# A nanobody against an NTF2-like protein: reading the interface change by change

## The starting design and how it sits

The target is a nuclear transport factor 2 family protein from Bacteroidota. The binder is a nanobody, numbered sequentially along the chain shown.

Target sequence: MATNTHLLKKISEEFAKGNLEFSRDYLADDVKWSILGNDTIIGKEQVLEVSKMLQLQSFPVITIKNVVSEGDFVIVESTGEAKTKNGKPYNQTYCDVFWFNNENLQEITTYLDTVLIKEALADS

Starting binder sequence: QVQLQESGGGLVQAGGSLRLSCAASGTIGSILIAGWYRQAPGKEREFVATINSGGSTKYADSVKGRFTISRDNAKNTVYLQMNSLKPEDTAVYYCAVLLSGGTYKAYWGQGTQVTVSS

Here is the predicted structure of the unmutated complex.
């Protein structure tokens, strides 16, 4: 028990909500981010740039549902609501698994409905 | 490797127009998201405009109504039409793309200078 659990939860929640300014100082330089259906994104700069590009595209407003932690892991379950440009609902559910080395965020795995996000980015 | 080639910058008088192009070449998947950013001397790089693969766009408030981002999927090219240019639009303009071809990767162009004289 060496790590501030409240801090780890905060880092995880802010990343899941897209608050890059809060999370950036805790990303390991060699952080890995795996989004289901894609190969791993490697490196702090790539993670920040990809996240920023996704946010700018009017992606869903994120609501945190549950946050649980065990050891160096935090899991954040969340939902996002938006509409496509055709006015159709886009309702995504996320599960993000965060693994920490002390206070450094080393690995992020995001689980989501890959069909929904692929269609939303293509159809818009 | 993926390469982004920007073009269309230059010197223009206030009130004038320029059209920037960003052509992506190399081993490419699809362009999921493309955008334009700019950096004026002594300032941080700022967002200008973005477009996704479905054509949905978003703009910085400072350029709304004057700039239009568009894309030509057949040519893997992204454009920025800049109208009613002002001296404060002077900056190096950068193209950025998020590609999908098995992984998400962000790529940046080298930048093109836009100078708007009064």
């Amino acid at each position: 028990m060496a790590t501030n659990t409240h801090l780890l939860k905060k880092i995880s929640e802010e990343f899941a909500k897209g608050n890059l300014e809060f999370s950036r100082d805790y990303l390991a330089d060699d952080v890995k981010w795996s989004i289901l259906g894609n190969d791993t994104i490697i490196g702090k700069e790539q993670v920040l740039e990809v996240s920023k590009m996704l946010q700018l595209q009017s992606f869903p407003v994120i609501t945190i549902k549950n946050v649980v932690s065990e050891g160096d892991f935090v899991i954040v379950e969340s939902t996002g609501e938006a509409k496509t440009k055709n006015g159709k609902p886009y309702n995504q559910t996320y599960c993000d698994v965060f693994w920490f080395n002390n206070e450094n965020l080393q690995e992020i795995t995001t689980y989501l409905d890959t069909v929904l996000i692929k269609e939303a980015l293509a159809d818009s | 490797q993926v390469q982004l080639q920007e073009s269309g910058g230059g010197l223009v008088q206030a009130g004038g127009s320029l059209r920037l192009s960003c052509a992506a070449s190399g081993t490419i998947g699809s362009i999921l998201i493309a955008g334009w950013y700019r950096q004026a001397p002594g300032k941080e790089r700022e967002f200008v405009a973005t477009i996704n693969s479905g054509g949905s766009t978003k703009y910085a408030d400072s350029v709304k109504g004057r700039f239009t981002i568009s894309r030509d999927n057949a040519k893997n090219t992204v454009y920025l039409q800049m109208n009613s240019l002002k001296p404060e639009d002077t900056a190096v303009y950068y193209c950025a793309v998020l590609l999908s071809g098995g992984t998400y990767k962000a790529y940046w162009g080298q930048g093109t200078q836009v100078t708007v004289s009064s």

In the model, the binder's CDR3 crosses a target loop around D39 and a helix running from Q46 to Q57. Binder L98 packs on target V50 and M53, Y104 on I35, N38 and I41, and the backbone of A106 hydrogen-bonds to Q46. CDR1 contributes I33, against M53, L54 and Q57. CDR2 reaches Q57 through T50 and N52, and the target's C-terminal end through S53 and G54. Framework residues Y37 and F47 rest on L56.

Every structure and outcome here is computed from predicted complexes and judged at the interface; nothing is measured.

Each candidate below changes the reference, meaning the best design so far.

## CDR2 and the CDR3 loop

Problem: We are deciding which designs to keep. Should the N52H + G54T + G102R candidate, with two changes in CDR2 and one in CDR3, bind the target worse than the reference?

Solution: Yes, worse, by prediction, so the reference stays. In the reference, N52 hydrogen-bonds to target Q57 and S124, while the backbones of G54 and G102 pair with L121 and A122, and with D39. The new side chains have no reliably modelled position, so their contacts can't be read. Added bulk at the two glycines may be part of the trouble.

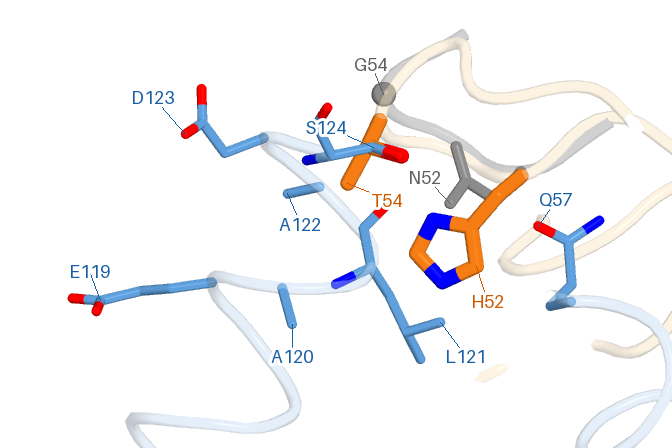
Close-up of N52H and G54T laid onto the earlier design's pose, near target Q57, L121 and S124, with old side chains gray, new ones orange and target residues blue. Each close-up shows one of several predicted models, with close polar atoms joined by dashes; a bond that most other predictions lack is treated as absent in the text.

Problem: Does the V97I + Y104M candidate, both changes in CDR3, retain less affinity for the target than the reference?

Solution: No, it is predicted to hold more, and both changes carry forward. Y104 packs on target I35, N38 and I41; M104 packs on D39, I41 and V50, and its backbone pairs with T40. Residue 97 only grazes M53 either way. Methionine's flexible, nonpolar side chain plausibly suits I41 and V50, though the pair was tested together.

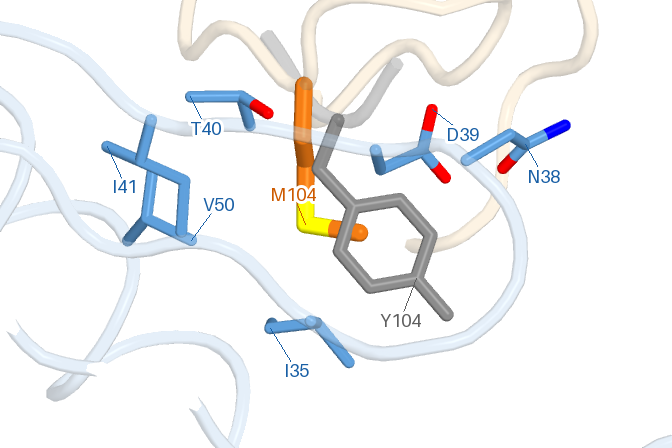
Close-up of Y104M with target I35, N38, D39, T40, I41 and V50.

## The CDR1 edge, CDR2 and the end of CDR3

Problem: Can you tell me whether L32R, a single change in CDR1, improves or worsens binding to the target?

Solution: The prediction is that it improves binding, and R32 joins the reference. The contacts don't explain why: neither L32 in the current reference nor R32 holds a steady target contact, and G102 even loses its backbone pairing with T40. Attraction between arginine's positive charge and the acidic D39 is one possibility.

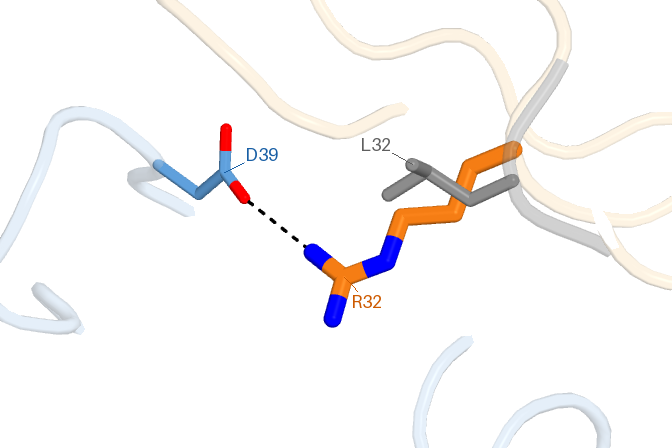
Close-up of L32R with target D39.

Problem: I'd be thankful to know whether N52Q + G55S + S100Y, two changes in CDR2 and one in CDR3, loses or gains affinity relative to the reference.

Solution: It loses affinity, and by a large margin, according to the prediction; the reference stays. Q52 still packs on target Q57 but gives up N52's hydrogen bond to it. S55 loses a light touch on K85, and residue 100 only brushes D39 before and after. The lost hydrogen bond may contribute, but the contacts don't account for so large a drop.

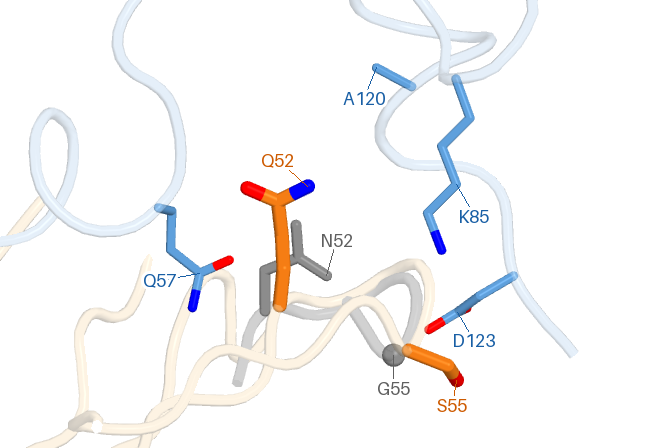
Close-up of N52Q and G55S with target Q57, K85, A120 and D123.

Problem: Should the G54V + A106R candidate, one change in CDR2 and one late in CDR3, bind the target worse than the reference?

Solution: Yes, far worse, as modelled, and the reference is kept. G54 lies lightly against target K85, L121 and S124, and A106 makes a backbone hydrogen bond to Q46. Neither replacement settles into a trustworthy position. Arginine is much larger than alanine, so crowding against the helix is a reasonable suspicion, but the two changes can't be separated.

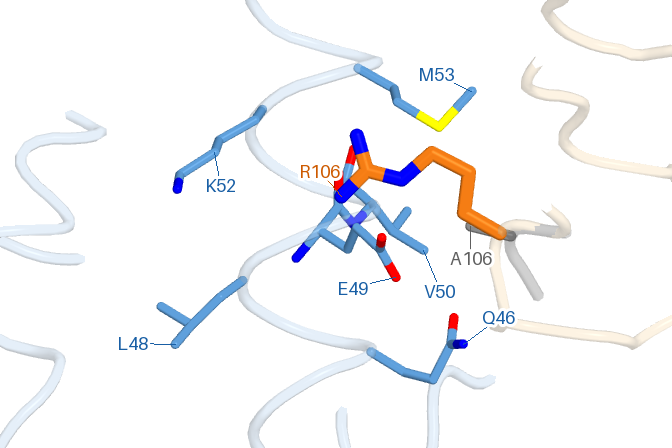
Close-up of A106R laid onto the earlier design's pose, with target Q46, E49, V50 and M53.

## CDR3 between D39 and the helix

Problem: Does the I97Y + G101N candidate, with both changes in CDR3, retain less affinity than the reference?

Solution: No, the prediction gives it more, and both changes are kept. The backbone of N101 now hydrogen-bonds to target D39, where G101 had no steady contact. Y97 gives up I97's faint touch on M53. Elsewhere, T103 gains packing on I42 and W108 on M53. The firmer hold on the D39 loop may help, but neither change is isolated.

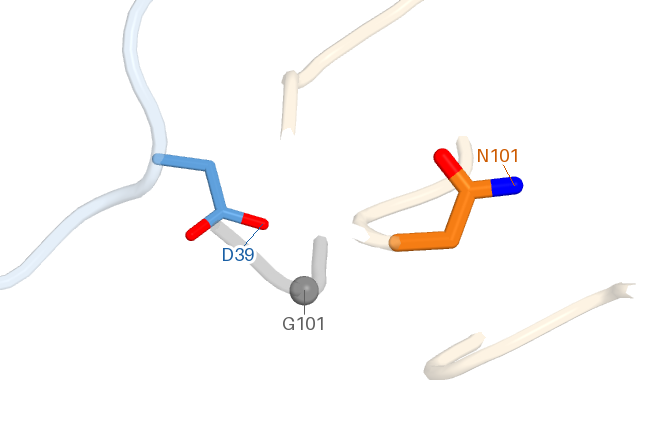
Close-up of G101N with target D39.

Problem: Does N52S + N101P + A106L, one change in CDR2 and two in CDR3, improve or worsen binding to the target?

Solution: It worsens binding greatly, the model predicts, so the reference stands. S52 loses the hydrogen bond to target Q57, and P101 loses the backbone hydrogen bond to D39. L106 keeps A106's contacts with Q46, E49 and M53. Around them, T103 leaves I42 and K105 leaves Q46. Proline's rigid backbone could be disturbing the loop, though the blame is shared.

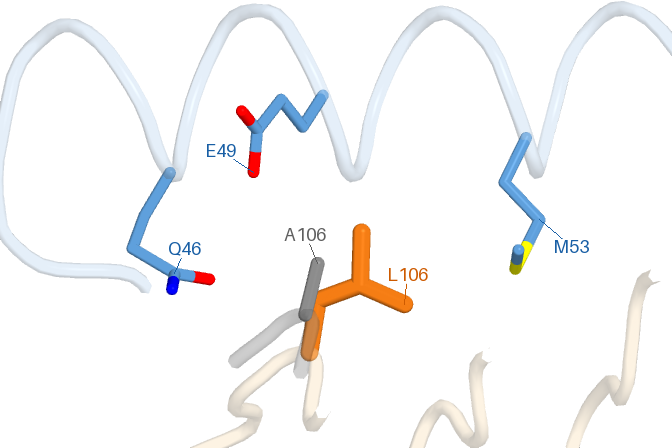
Close-up of A106L with target Q46, E49 and M53.

Problem: Please tell me whether the Y97V + K105R + A106V candidate, all in CDR3, loses or gains affinity relative to the reference.

Solution: It is expected to gain affinity, and all these changes carry forward. V106 keeps the backbone hydrogen bond to target Q46 and the packing on E49 and M53, and adds V50. R105 packs on Q46 as K105 did, and V97 regains a light touch on M53. Valine's modest nonpolar bulk may suit V50 and M53, but the changes arrive together.

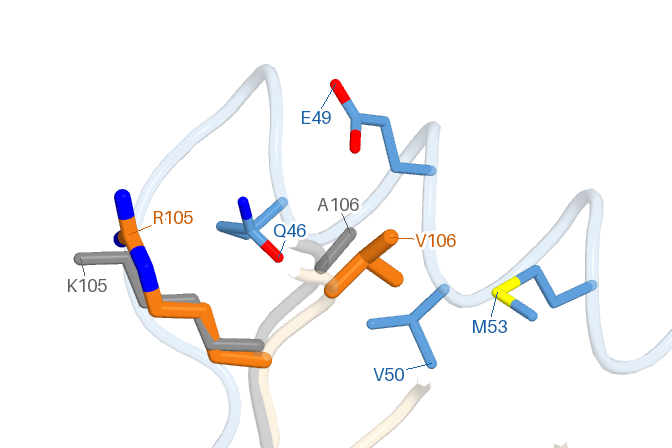
Close-up of K105R and A106V with target Q46, E49, V50 and M53.

Problem: Should the G102N + V106A candidate, again in CDR3, bind the target worse than the reference?

Solution: Yes, worse, on the computed ranking, and the reference stays. A106 keeps its backbone hydrogen bond to target Q46 but no longer packs on V50 and M53. N102 keeps its backbone hydrogen bond to D39 and adds backbone pairing with T40. The smaller nonpolar surface at 106 is a likely contributor, though G102N may matter too.

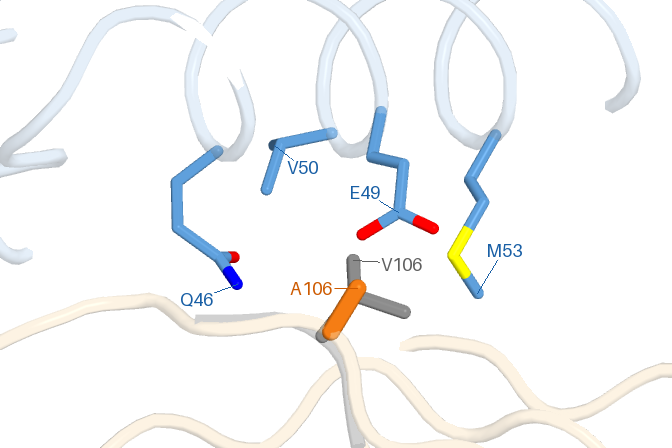
Close-up of V106A with target Q46, E49, V50 and M53.

## CDR2 at Q57, and CDR3 at the D39 loop

Problem: Does the N52S candidate, a single change in CDR2, retain less affinity than the reference?

Solution: No, it is predicted to retain about the same, and the reference stays unchanged. N52 hydrogen-bonds to and packs on target Q57, whereas S52 only skims Q57 and L121. Since losing those contacts costs little here, the N52 hydrogen bond probably carries little of the predicted affinity.

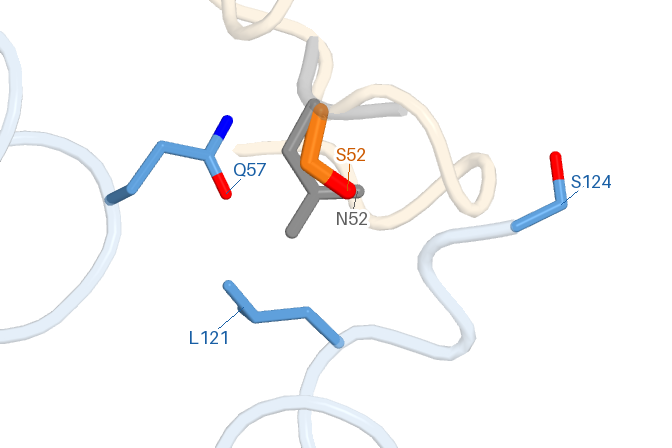
Close-up of N52S with target Q57, L121 and S124.

Problem: Can you tell me whether A34S + G102R + M104Y, one change in CDR1 and two in CDR3, improves or worsens binding?

Solution: It worsens binding severely in the prediction, so the reference is kept. R102 does form a salt bridge with target D39, and Y104 packs on I35, N38, I41 and V50. But Y104 loses its backbone pairing with T40, N101 its hydrogen bond to D39, R32 its hydrogen bond to N38, and R105 its packing on Q46. The new charge pair seemingly doesn't repay these losses.

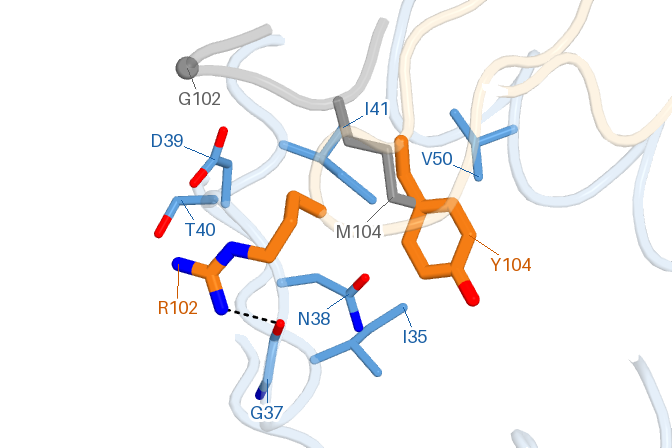
Close-up of G102R and M104Y with target N38, D39, T40, I41 and V50.

## The nonpolar core: CDR1 and CDR3 on the helix

Problem: I'd be grateful to learn whether L98M, a single change in CDR3, loses or gains affinity relative to the reference.

Solution: It loses a great deal of affinity, by prediction, and the reference stays. L98 packs on target V50 and M53; M98 keeps only M53. R32 also loses N38, I33 loses L54, and K58 loses its hydrogen bond to the backbone of Q57. Both side chains are nonpolar, so shape rather than polarity is the likelier issue.

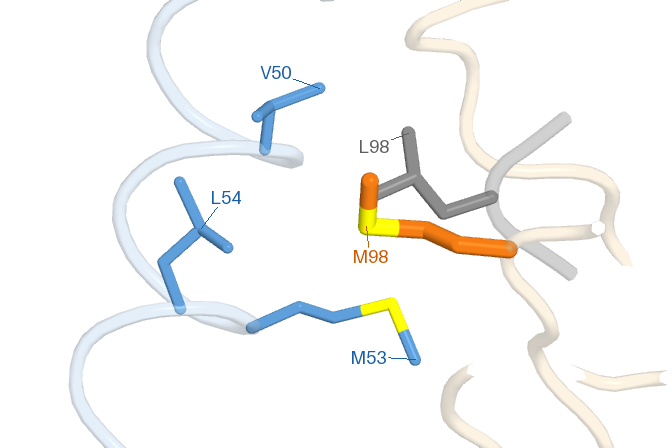
Close-up of L98M with target V50, M53 and L54.

Problem: Should the I33V + L98Q candidate, one change in CDR1 and one in CDR3, bind the target worse than the reference?

Solution: Yes, far worse, the model expects, and the reference remains. I33 packs on target M53, L54 and Q57, beside L98 on V50 and M53. Neither new side chain has a dependable modelled position. Glutamine puts a polar group where the neighbors are largely nonpolar, a plausible part of the loss, while I33V's share is unknown.

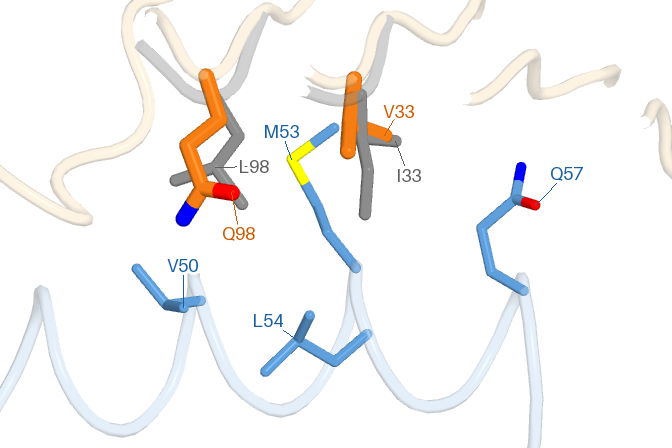
Close-up of I33V and L98Q laid onto the earlier design's pose, with target V50, M53, L54 and Q57.

## CDR2 and CDR3 together

Problem: Does the G54L + V106Y candidate, one change in each loop, retain less affinity than the reference?

Solution: Yes, it is predicted to retain far less, and the reference stays. L54 gains packing on target Y90, A120 and L121. Y106 keeps the backbone hydrogen bond to Q46 and the packing on E49 and M53, but leaves V50. K58 also loses its hydrogen bond to the backbone of Q57. Two bulkier side chains may strain the fit despite the added contact.

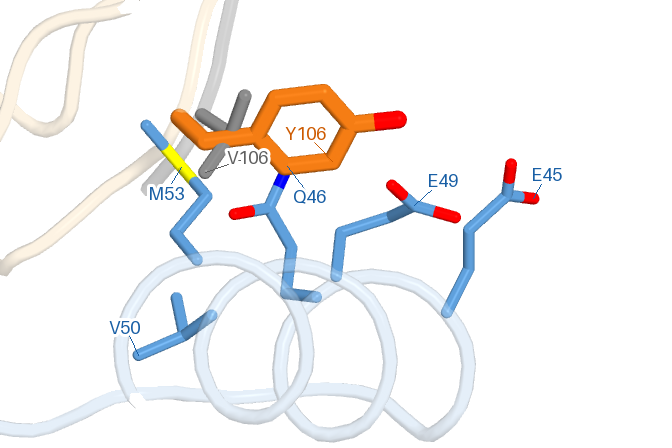
Close-up of V106Y with target Q46, E49, V50 and M53.

Problem: Does K58F + M104Y, again one change in CDR2 and one in CDR3, improve or worsen binding to the target?

Solution: It worsens binding markedly, as computed, and the reference stays. F58 packs on target Q57 but can't replace K58's hydrogen bond to the Q57 backbone, since its side chain is nonpolar. Y104 keeps all of M104's contacts and adds V50, so contacts at that position don't explain the loss.

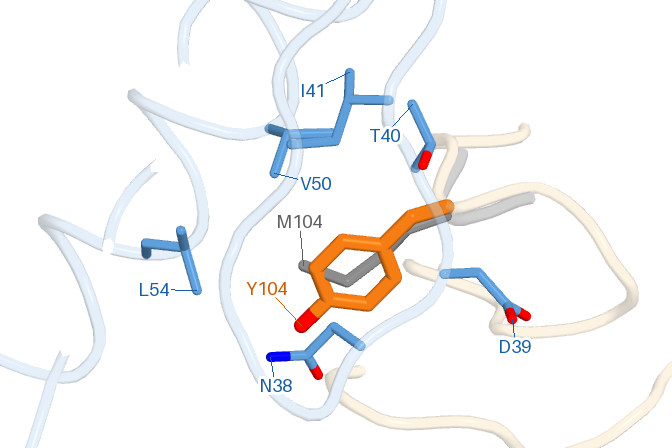
Close-up of M104Y with target N38, D39, T40, I41 and V50.

## The best design

The overall best is the reference set by Y97V + K105R + A106V. Relative to the start it carries L32R, G101N, Y104M, K105R and A106V, with V97 back to its original identity. It is predicted to bind far better than the starting design.

Final binder sequence: QVQLQESGGGLVQAGGSLRLSCAASGTIGSIRIAGWYRQAPGKEREFVATINSGGSTKYADSVKGRFTISRDNAKNTVYLQMNSLKPEDTAVYYCAVLLSNGTMRVYWGQGTQVTVSS

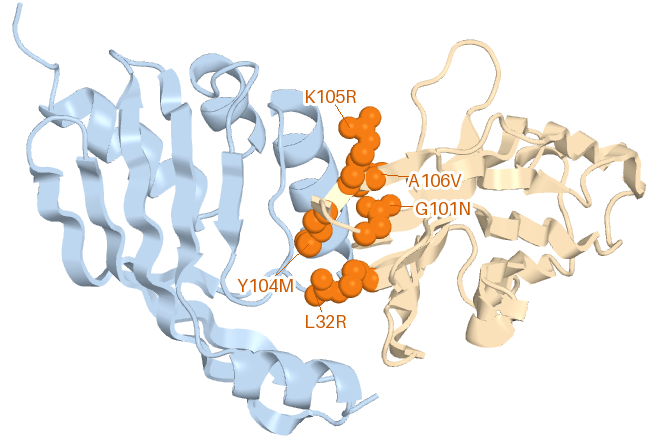
The whole final complex, with the target pale blue, the binder pale orange and the side chains that differ from the start as orange spheres.

## What this target wants from a binder

The predictions favor a nonpolar core on the target's helix. Binder L98, against V50 and M53, is the clearest case: even methionine alone costs a lot. I33 beside it looks worth keeping, though its valine variant was only tried alongside L98Q. Position 106 seems to want a compact nonpolar side chain such as valine; alanine, leucine, tyrosine and arginine all appear in losing combinations, never alone.

At the D39 loop, the predictions favor methionine at 104 over tyrosine, and asparagine over proline at 101, always with other changes present. R32 is favored on its own evidence, and a basic residue at 105 keeps its packing on Q46. K58 is best left able to hydrogen-bond to the Q57 backbone.

What to avoid is bulk at G54 and side chains at G102: every replacement tried there sits in a losing combination, even one that gains a salt bridge. Position 52 tolerates serine, and 97 accepts valine, isoleucine or tyrosine within improving combinations. The broader lesson is that a new contact is not a gain by itself; it has to leave the surrounding contacts in place.